# Mutations in a minibinder against YtxJ

The target was the bacillithiol system redox-active protein YtxJ from Bacillaceae.

Target sequence: MKDEEMKGVHSPMTLTKIETEEQFNELLQNDTVLFFKHSLTCPVSAEAFEEYQTFIAEHSQLATAYLAVQEARPLSNYIAETFDIKHQSPQAIFFKQGKPTWNDSHWRIKNESLTENLPK

Starting binder sequence: SFERIVRKALREALDAKDELGISSSYAQMLGLMVLAKRIKDPKFEKAADKAFSLLEENPEFDYMEDDKAIDIIANLFQ

Structure prediction before any mutation:
């Protein structure tokens, strides 16, 4: 049995990596979304990614996904252009009802800052 | 200006890169990250954001002479 049928389900502690605009637009159909841009070759992103994983483990009902910039640069650019958010990596972006509410980048992405900026 | 402290951090990281088994760009990011955890100044943060973007977007930093790489990155902090 393949695990592919589970890739659209966001279970607790499950990291969901996406690569396409279709996957991203489907994600944004959720009321509240956290999106993360990860760089596979950056130590700053490695630390931020651990903070992200900690946060989503504590918020298991939150719709969330990430991209790896090295694997999905077209999607990364699409998001920056669509929402007028300057691309950074690492970068975390909250969306509420399909609209961005907050973003931050680099060493400022912490479990604490994500908690403070979760849309109400 | 933060240029001098950045030059020092970058040089120390680049001098250690071979022993650590890491690339030049990764070493420079580590040097900047050490400073970014201690320096809470908007001018530093703006320059650091630009430096991380430049390092992430330009693979030539991995093949560049250390002194040249340091000059390019540290000059962002003038």
């Amino acid at each position: 049995m393949k695990d592919e049928e589970m890739k659209g389900v966001h279970s607790p502690m499950t990291l969901t990596k996406i690569e396409t605009e279709e996957q991203f637009n489907e994600l944004l159909q959720n009321d509240t979304v956290l999106f993360f841009k990860h760089s596979l070759t950056c130590p700053v992103s490695a630390e931020a990614f651990e903070e992200y994983q900690t946060f989503i483990a504590e918020h298991s009902q939150l719709a969330t996904a990430y991209l790896a910039v090295q694997e999905a640069r077209p999607l990364s650019n699409y998001i920056a252009e669509t929402f007028d958010i300057k691309h950074q990596s690492p970068q975390a972006i909250f969306f509420k009802q399909g609209k961005p509410t907050w973003n931050d980048s680099h060493w400022r992405i912490k479990n604490e800052s994500l908690t403070e900026n979760l849309p109400k | 200006s933060f240029e001098r402290i950045v030059r020092k951090a970058l040089r120390e990281a680049l001098d250690a890169k071979d022993e650590l088994g890491i690339s030049s760009s990764y070493a420079q990011m580590l040097g900047l990250m050490v400073l970014a955890k201690r320096i809470k100044d908007p001018k530093f943060e703006k320059a650091a954001d630009k430096a991380f973007s430049l390092l992430e977007e330009n693979p030539e930093f991995d093949y560049m002479e250390d002194d040249k790489a340091i000059d390019i990155i540290a000059n962002l902090f003038q």

All structures and binding effects described here came from computation rather than experiment.

1. The predicted consequence of F52W was weaker binding. In the starting design, F52 on binder helix 3 rested against the target's V44, H106 and W107. The larger tryptophan may have been too bulky for that space, although the variant gave no reliable model in which to check this. The starting sequence remained the working design.

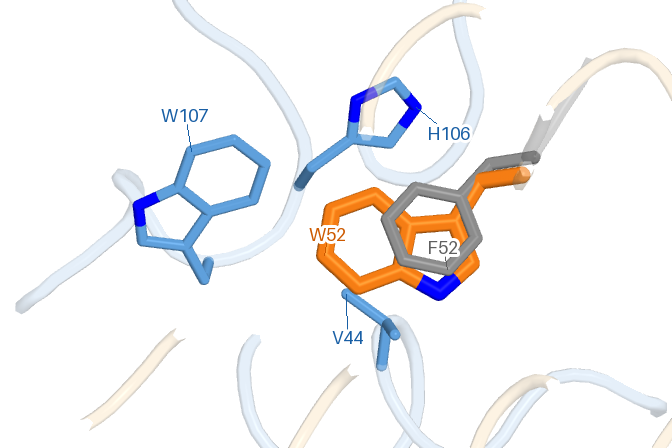
F52W beside target V44, H106 and W107, with the old side chain in gray, the new one in orange and target residues in blue. The close-ups each come from a single predicted structure, whose polar contacts are dashed; a bond that most other predictions lack is treated as absent in the text.

2. Once Y26Q was in the sequence, predicted affinity was essentially unchanged. Y26, on binder helix 2, lay against target T41 and P43. Glutamine kept the contact with P43 and formed a hydrogen bond to the backbone of T41, which may have compensated for the missing ring. The mutation was not retained.

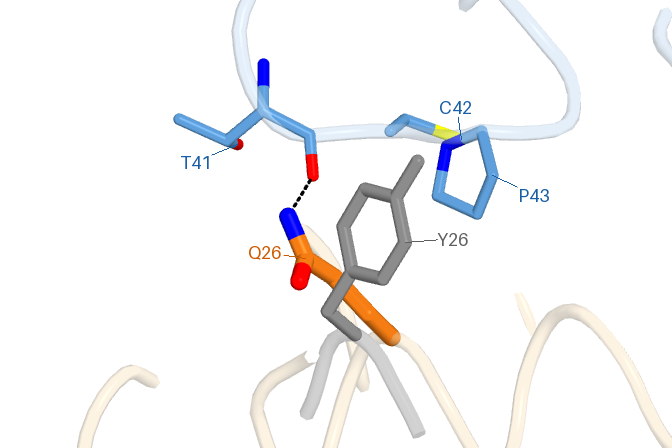
Y26Q with target T41, C42 and P43.

3. Engineered into the working design, F52Q preserved modelled binding. Of the phenylalanine's three target partners, glutamine kept only H106. Elsewhere, binder E56 gained a hydrogen bond to target S39, while binder E45 lost its contact with target W107. These shifts may have balanced out, and the position seemed to accept a smaller, polar residue more readily than a larger ring. F52 stayed.

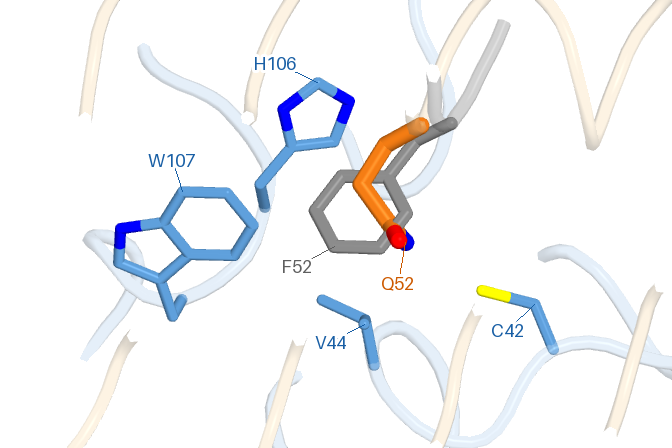
F52Q with target C42, V44, H106 and W107.

4. The Y26I variant looked, in prediction, like neither a better nor a worse binder than the working design. Isoleucine offered a branched hydrocarbon in place of the ring that had met target T41 and P43. Its placement was too uncertain to show whether those contacts survived, and Y26 was kept.

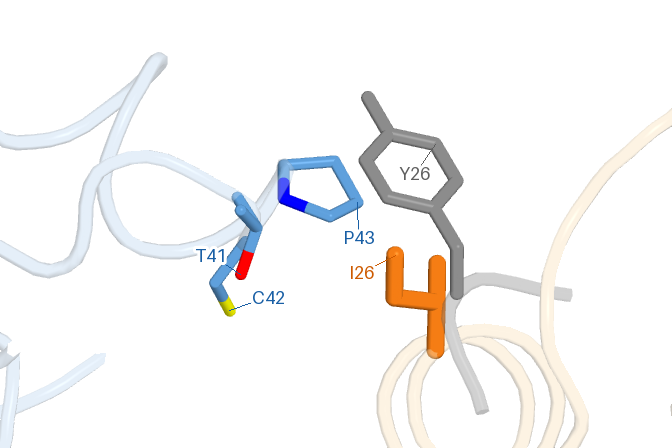
Y26I with target T41, C42 and P43.

5. The next case, E45R, tended to leave computed binding alone. E45, on binder helix 3, leaned on target W107 and formed a salt bridge with target R108. Reversing a charge beside an arginine would ordinarily be costly, so the result suggested that this bridge contributed little. No dependable structure showed where the new side chain went, and the mutation was set aside.

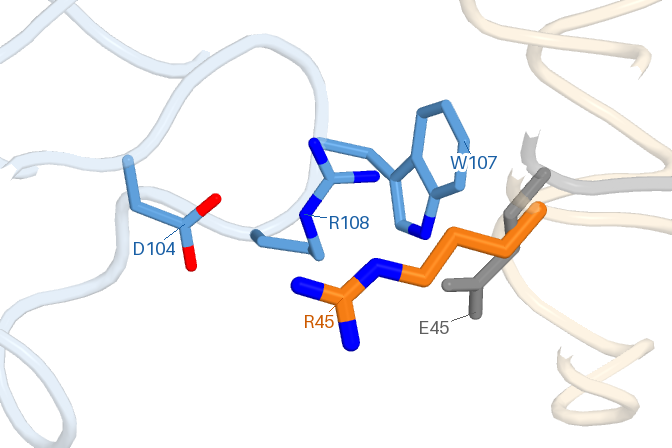
E45R with target D104, W107 and R108.

6. The K37N variant was a keeper, predicted to bind the target better. On binder helix 2, K37 had formed a salt bridge with target E47, whereas asparagine hydrogen-bonded to target K110. Binder D49 also gained contact with target W107. A short, neutral amide may have suited the neighborhood of K110 better than another positive charge did. K37N entered the working design.

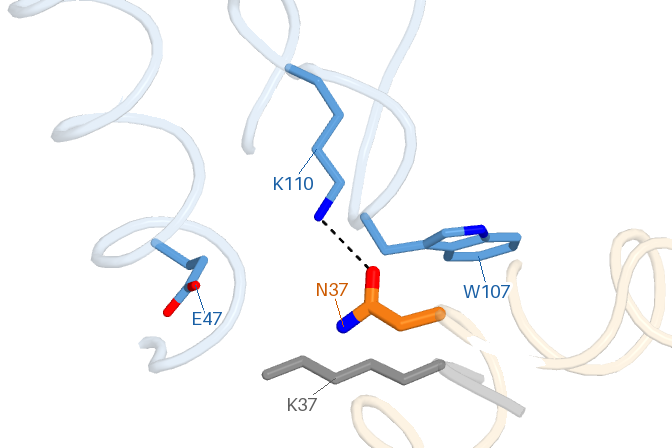
K37N with target E47, W107 and K110.

7. The computed consequence of D49T was weakened binding. D49, on binder helix 3, hydrogen-bonded to target H106, lay against both H106 and W107, and formed a salt bridge with target R108. Threonine could not supply the charge for that pairing, a plausible cause of the loss, though its own contacts could not be established. D49 was retained.

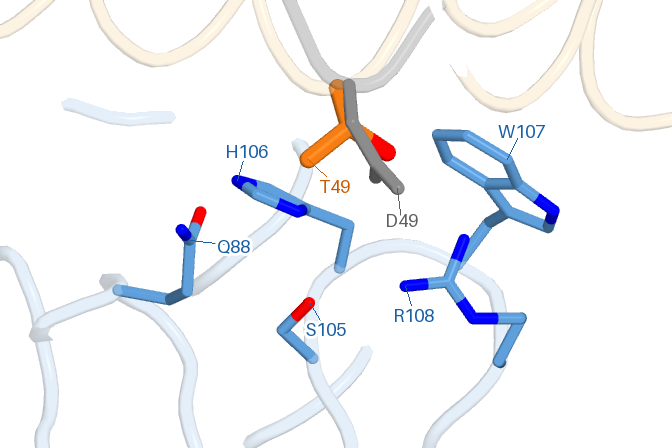
D49T with target Q88, S105, H106, W107 and R108.

8. With E45F in the sequence, expected affinity was far lower. In the working design, binder E45 still touched target W107 but no longer bridged to target R108. An aromatic ring might seem a natural partner for tryptophan, yet the variant could not be placed on the target with confidence. The contacts did not explain so large a loss, and the mutation was discarded.

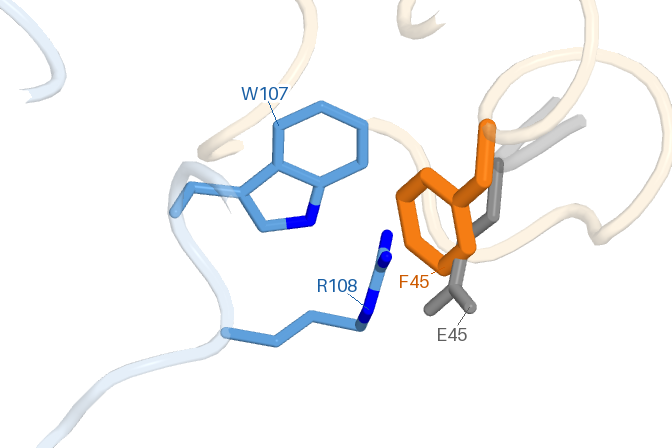
E45F with target W107 and R108.

9. Built into the working design, D49H greatly loosened predicted binding. Histidine put a larger, mostly neutral ring where aspartate had engaged target H106, W107 and R108. No trustworthy arrangement emerged, but the missing charge, as with threonine, and the added bulk were both likely contributors. The aspartate stayed.

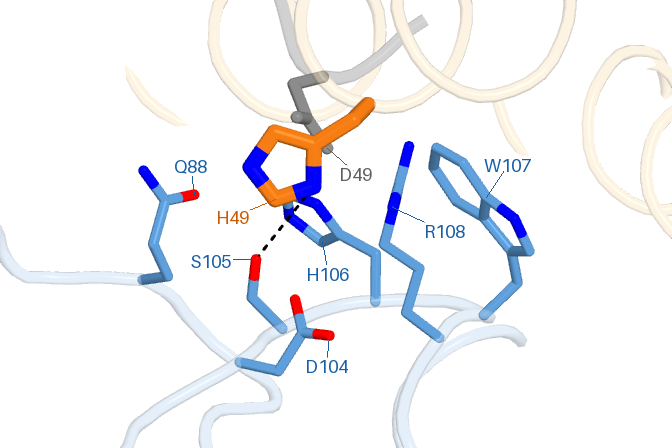
D49H with nearby target residues, including H106, W107 and R108.

10. The S53D variant looked like a better binder than the working design in the calculations. S53, on binder helix 3, had hydrogen-bonded to target Q88 at the start but by now only grazed target H106. Aspartate formed a salt bridge with target K86 and hydrogen bonds to both Q88 and H106. Its carboxylate apparently satisfied this polar cluster more fully than a single hydroxyl could. S53D was carried forward alongside K37N.

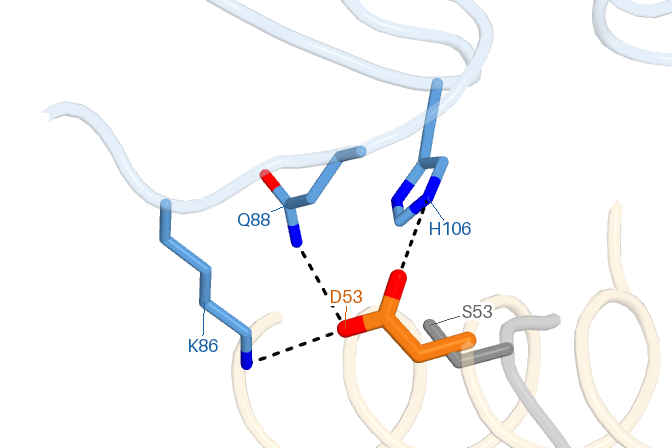
S53D with target K86, Q88 and H106.

11. Y26F, considered next, tended to worsen modelled binding. Without the tyrosine hydroxyl, the ring still met target P43 but no longer touched target T41. That contact may have mattered, since the tolerated glutamine had also reached T41. Isoleucine, however, had been tolerated in the starting design with no polar group, so a strict need for one could not be inferred. Y26 remained.

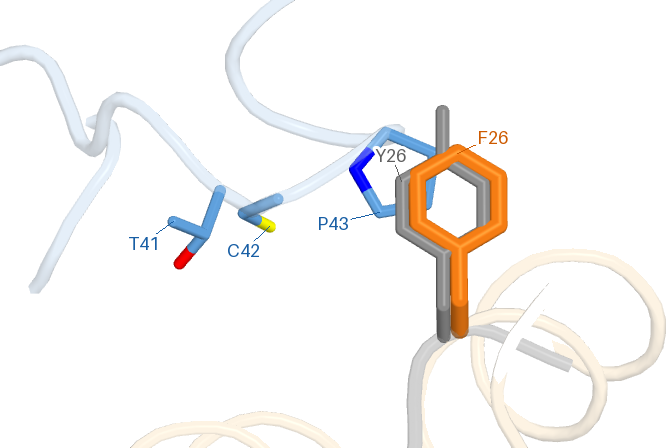
Y26F with target T41, C42 and P43.

12. The D53A variant was one to drop, with far worse predicted binding. The salt bridge to target K86 and the hydrogen bonds to target Q88 and H106 disappeared, and alanine made no lasting contact in their place. Together with the serine comparison, this pointed to the carboxylate as the useful feature at binder position 53.

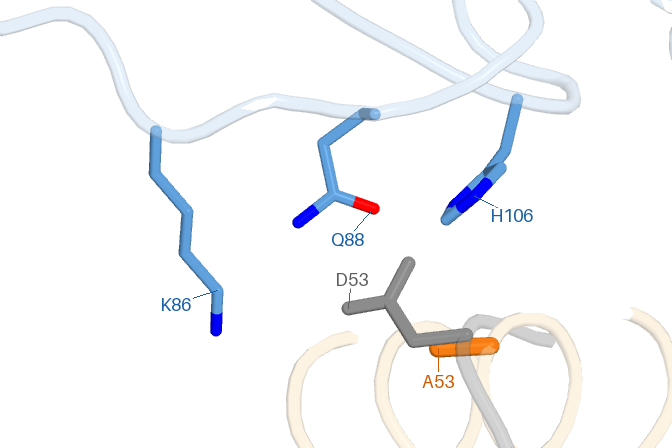
D53A with target K86, Q88 and H106.

13. The consequence of D49Y was much weaker computed binding. The aspartate's links to target H106, W107 and R108 gave way to a complex too uncertain to interpret. Like threonine and histidine, tyrosine could form hydrogen bonds but lacked a negative charge, so all three results suggested a preference for a compact acid beside R108. The working design was unchanged.

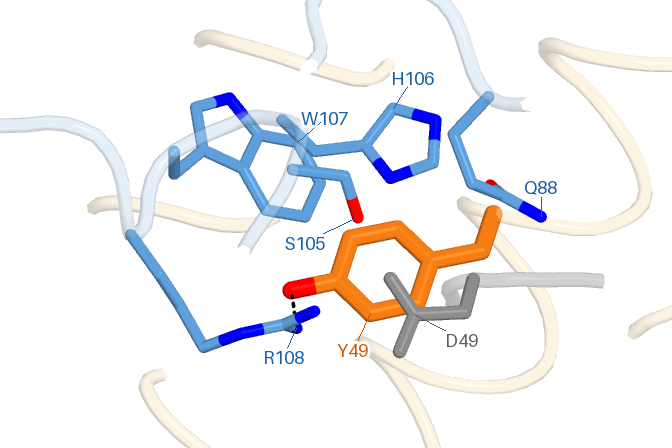
D49Y with target Q88, S105, H106, W107 and R108.

14. Once E56L was introduced, predicted affinity fell sharply. E56, on binder helix 3, hydrogen-bonded to target S39 in the working design, while leucine settled against target C42 instead. The new nonpolar contact was apparently a poor exchange for a charged group able to bond with the target's loops. E56 was kept.

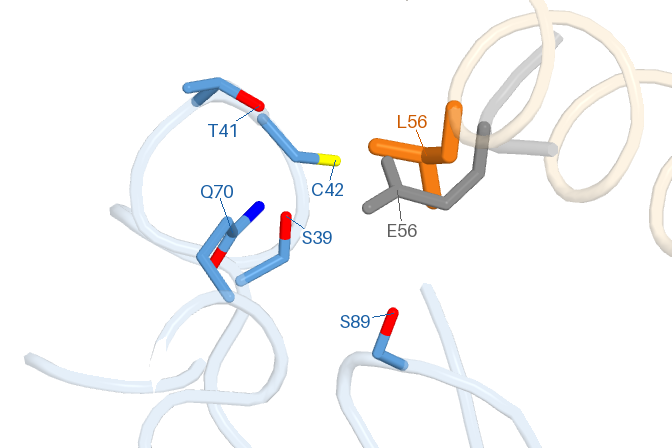
E56L with target S39, T41, C42, Q70 and S89.

15. Engineered into the working design, the reversion N37K greatly loosened modelled binding. Lysine recovered its salt bridge with target E47 at the expense of the hydrogen bond to target K110, and binder E56 traded its bond to target S39 for a salt bridge with target R73. Also lost were hydrogen bonds from the backbone of binder A36 to target W107 and from binder D53 to target H106. Position 37 thus seemed to influence how both helices sat, and the added salt bridges did not compensate. N37 stayed.

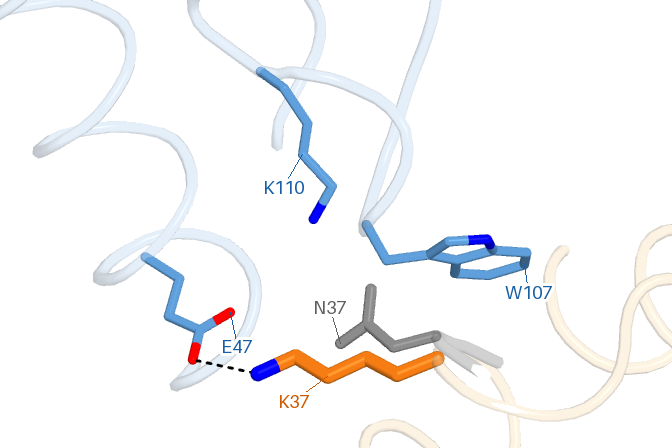
N37K with target E47, W107 and K110.

16. The E45D variant looked, by computation, like a far worse binder than the working design. Aspartate kept the charge but was one methylene shorter than the glutamate that had rested on target W107. A need for a long, flexible side chain would fit this result, the loss with phenylalanine and the earlier tolerance of arginine. That reading stayed tentative, because none of the three gave a reliable structure and each was made in a different background. E45 was retained.

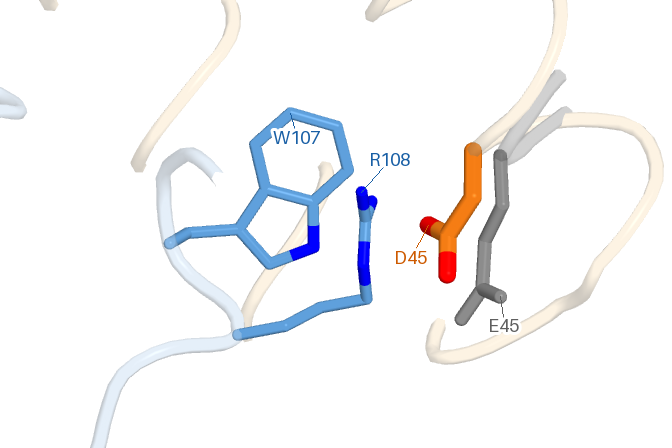
E45D with target W107 and R108.

17. M33N, in its turn, greatly improved predicted binding. M33, on binder helix 2, had lain across target P43, V44 and E47. Asparagine gave up P43, stayed against V44 and formed a hydrogen bond to E47. The amide probably made a better neighbor for that carboxylate than the nonpolar methionine had, perhaps especially with no lysine at binder position 37 to pair with it. M33N joined the working design.

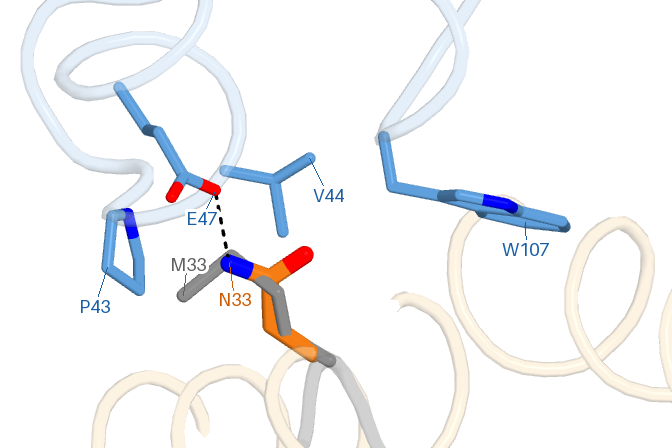
M33N with target P43, V44, E47 and W107.

18. The A48I variant was dropped, as it was expected to bind the target worse. Both alanine and isoleucine at this site on binder helix 3 touched target W107, but contacts shifted elsewhere. Binder I22 reached target P43, binder Y26 reached target C42, and binder N33 gained a hydrogen bond to the W107 backbone. Meanwhile, binder M29 lost both C42 and P43, and binder A36 lost its backbone hydrogen bond to W107. The bulkier side chain may have nudged the binder into a less favorable seat.

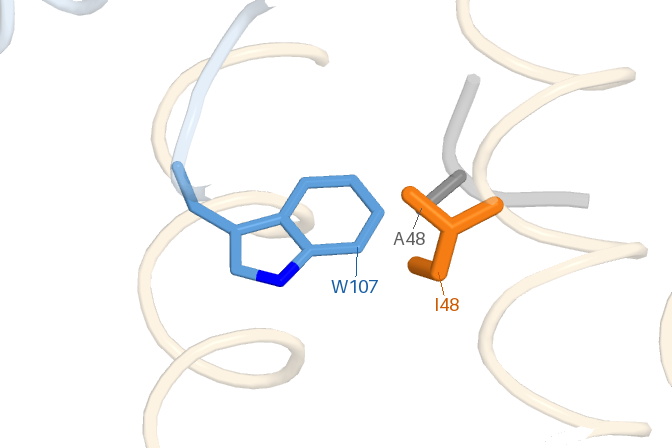
A48I with target W107.

The best design overall was M33N+K37N+S53D, which had a confidently modelled interface and was predicted to bind far better than the starting design.

Final binder sequence: SFERIVRKALREALDAKDELGISSSYAQMLGLNVLANRIKDPKFEKAADKAFDLLEENPEFDYMEDDKAIDIIANLFQ

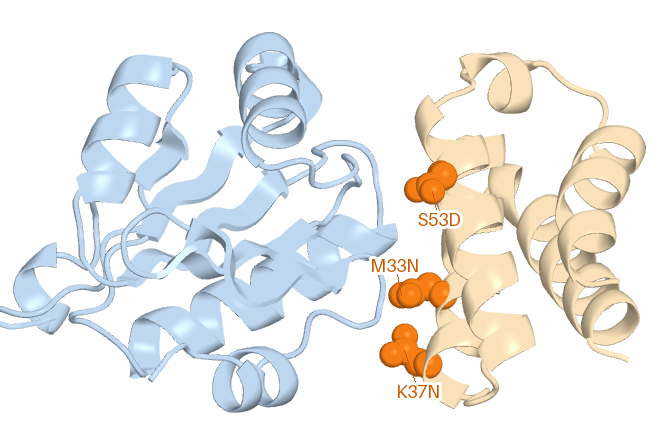
The final complex, with the target in pale blue, the binder in pale orange and the side chains changed by M33N+K37N+S53D as orange spheres.

Against this target, the predictions favored short polar side chains matched to charged partners. On binder helix 2, these were asparagines at 33 and 37, facing target E47 and K110 respectively. On helix 3, they were an aspartate at 49 for target H106 and R108 and another at 53 for target K86, Q88 and H106. Glutamate was preferred to leucine at binder position 56, although its target partner varied and was S89 in the final model.

These polar contacts accompanied two packing sites. Binder Y26, M29 and L30 gathered around target P43, while binder A36, E45, A48, D49 and F52 surrounded target W107. The predictions favored a long, flexible residue at binder position 45 and a small one at 48. In the starting design they also tolerated glutamine at 26 or 52 and isoleucine at 26. Positions 29, 30 and 36 were never varied.

The binder changes that the predictions disfavored were extra bulk at 48 or 52, removal of the acids at 49, 53 or 56, lysine at 37, aspartate or phenylalanine at 45, and phenylalanine at 26. None of the mutations toward a more hydrophobic side chain improved computed binding, and every gain came with a small amide or carboxylate that found a hydrogen-bonding partner on the target.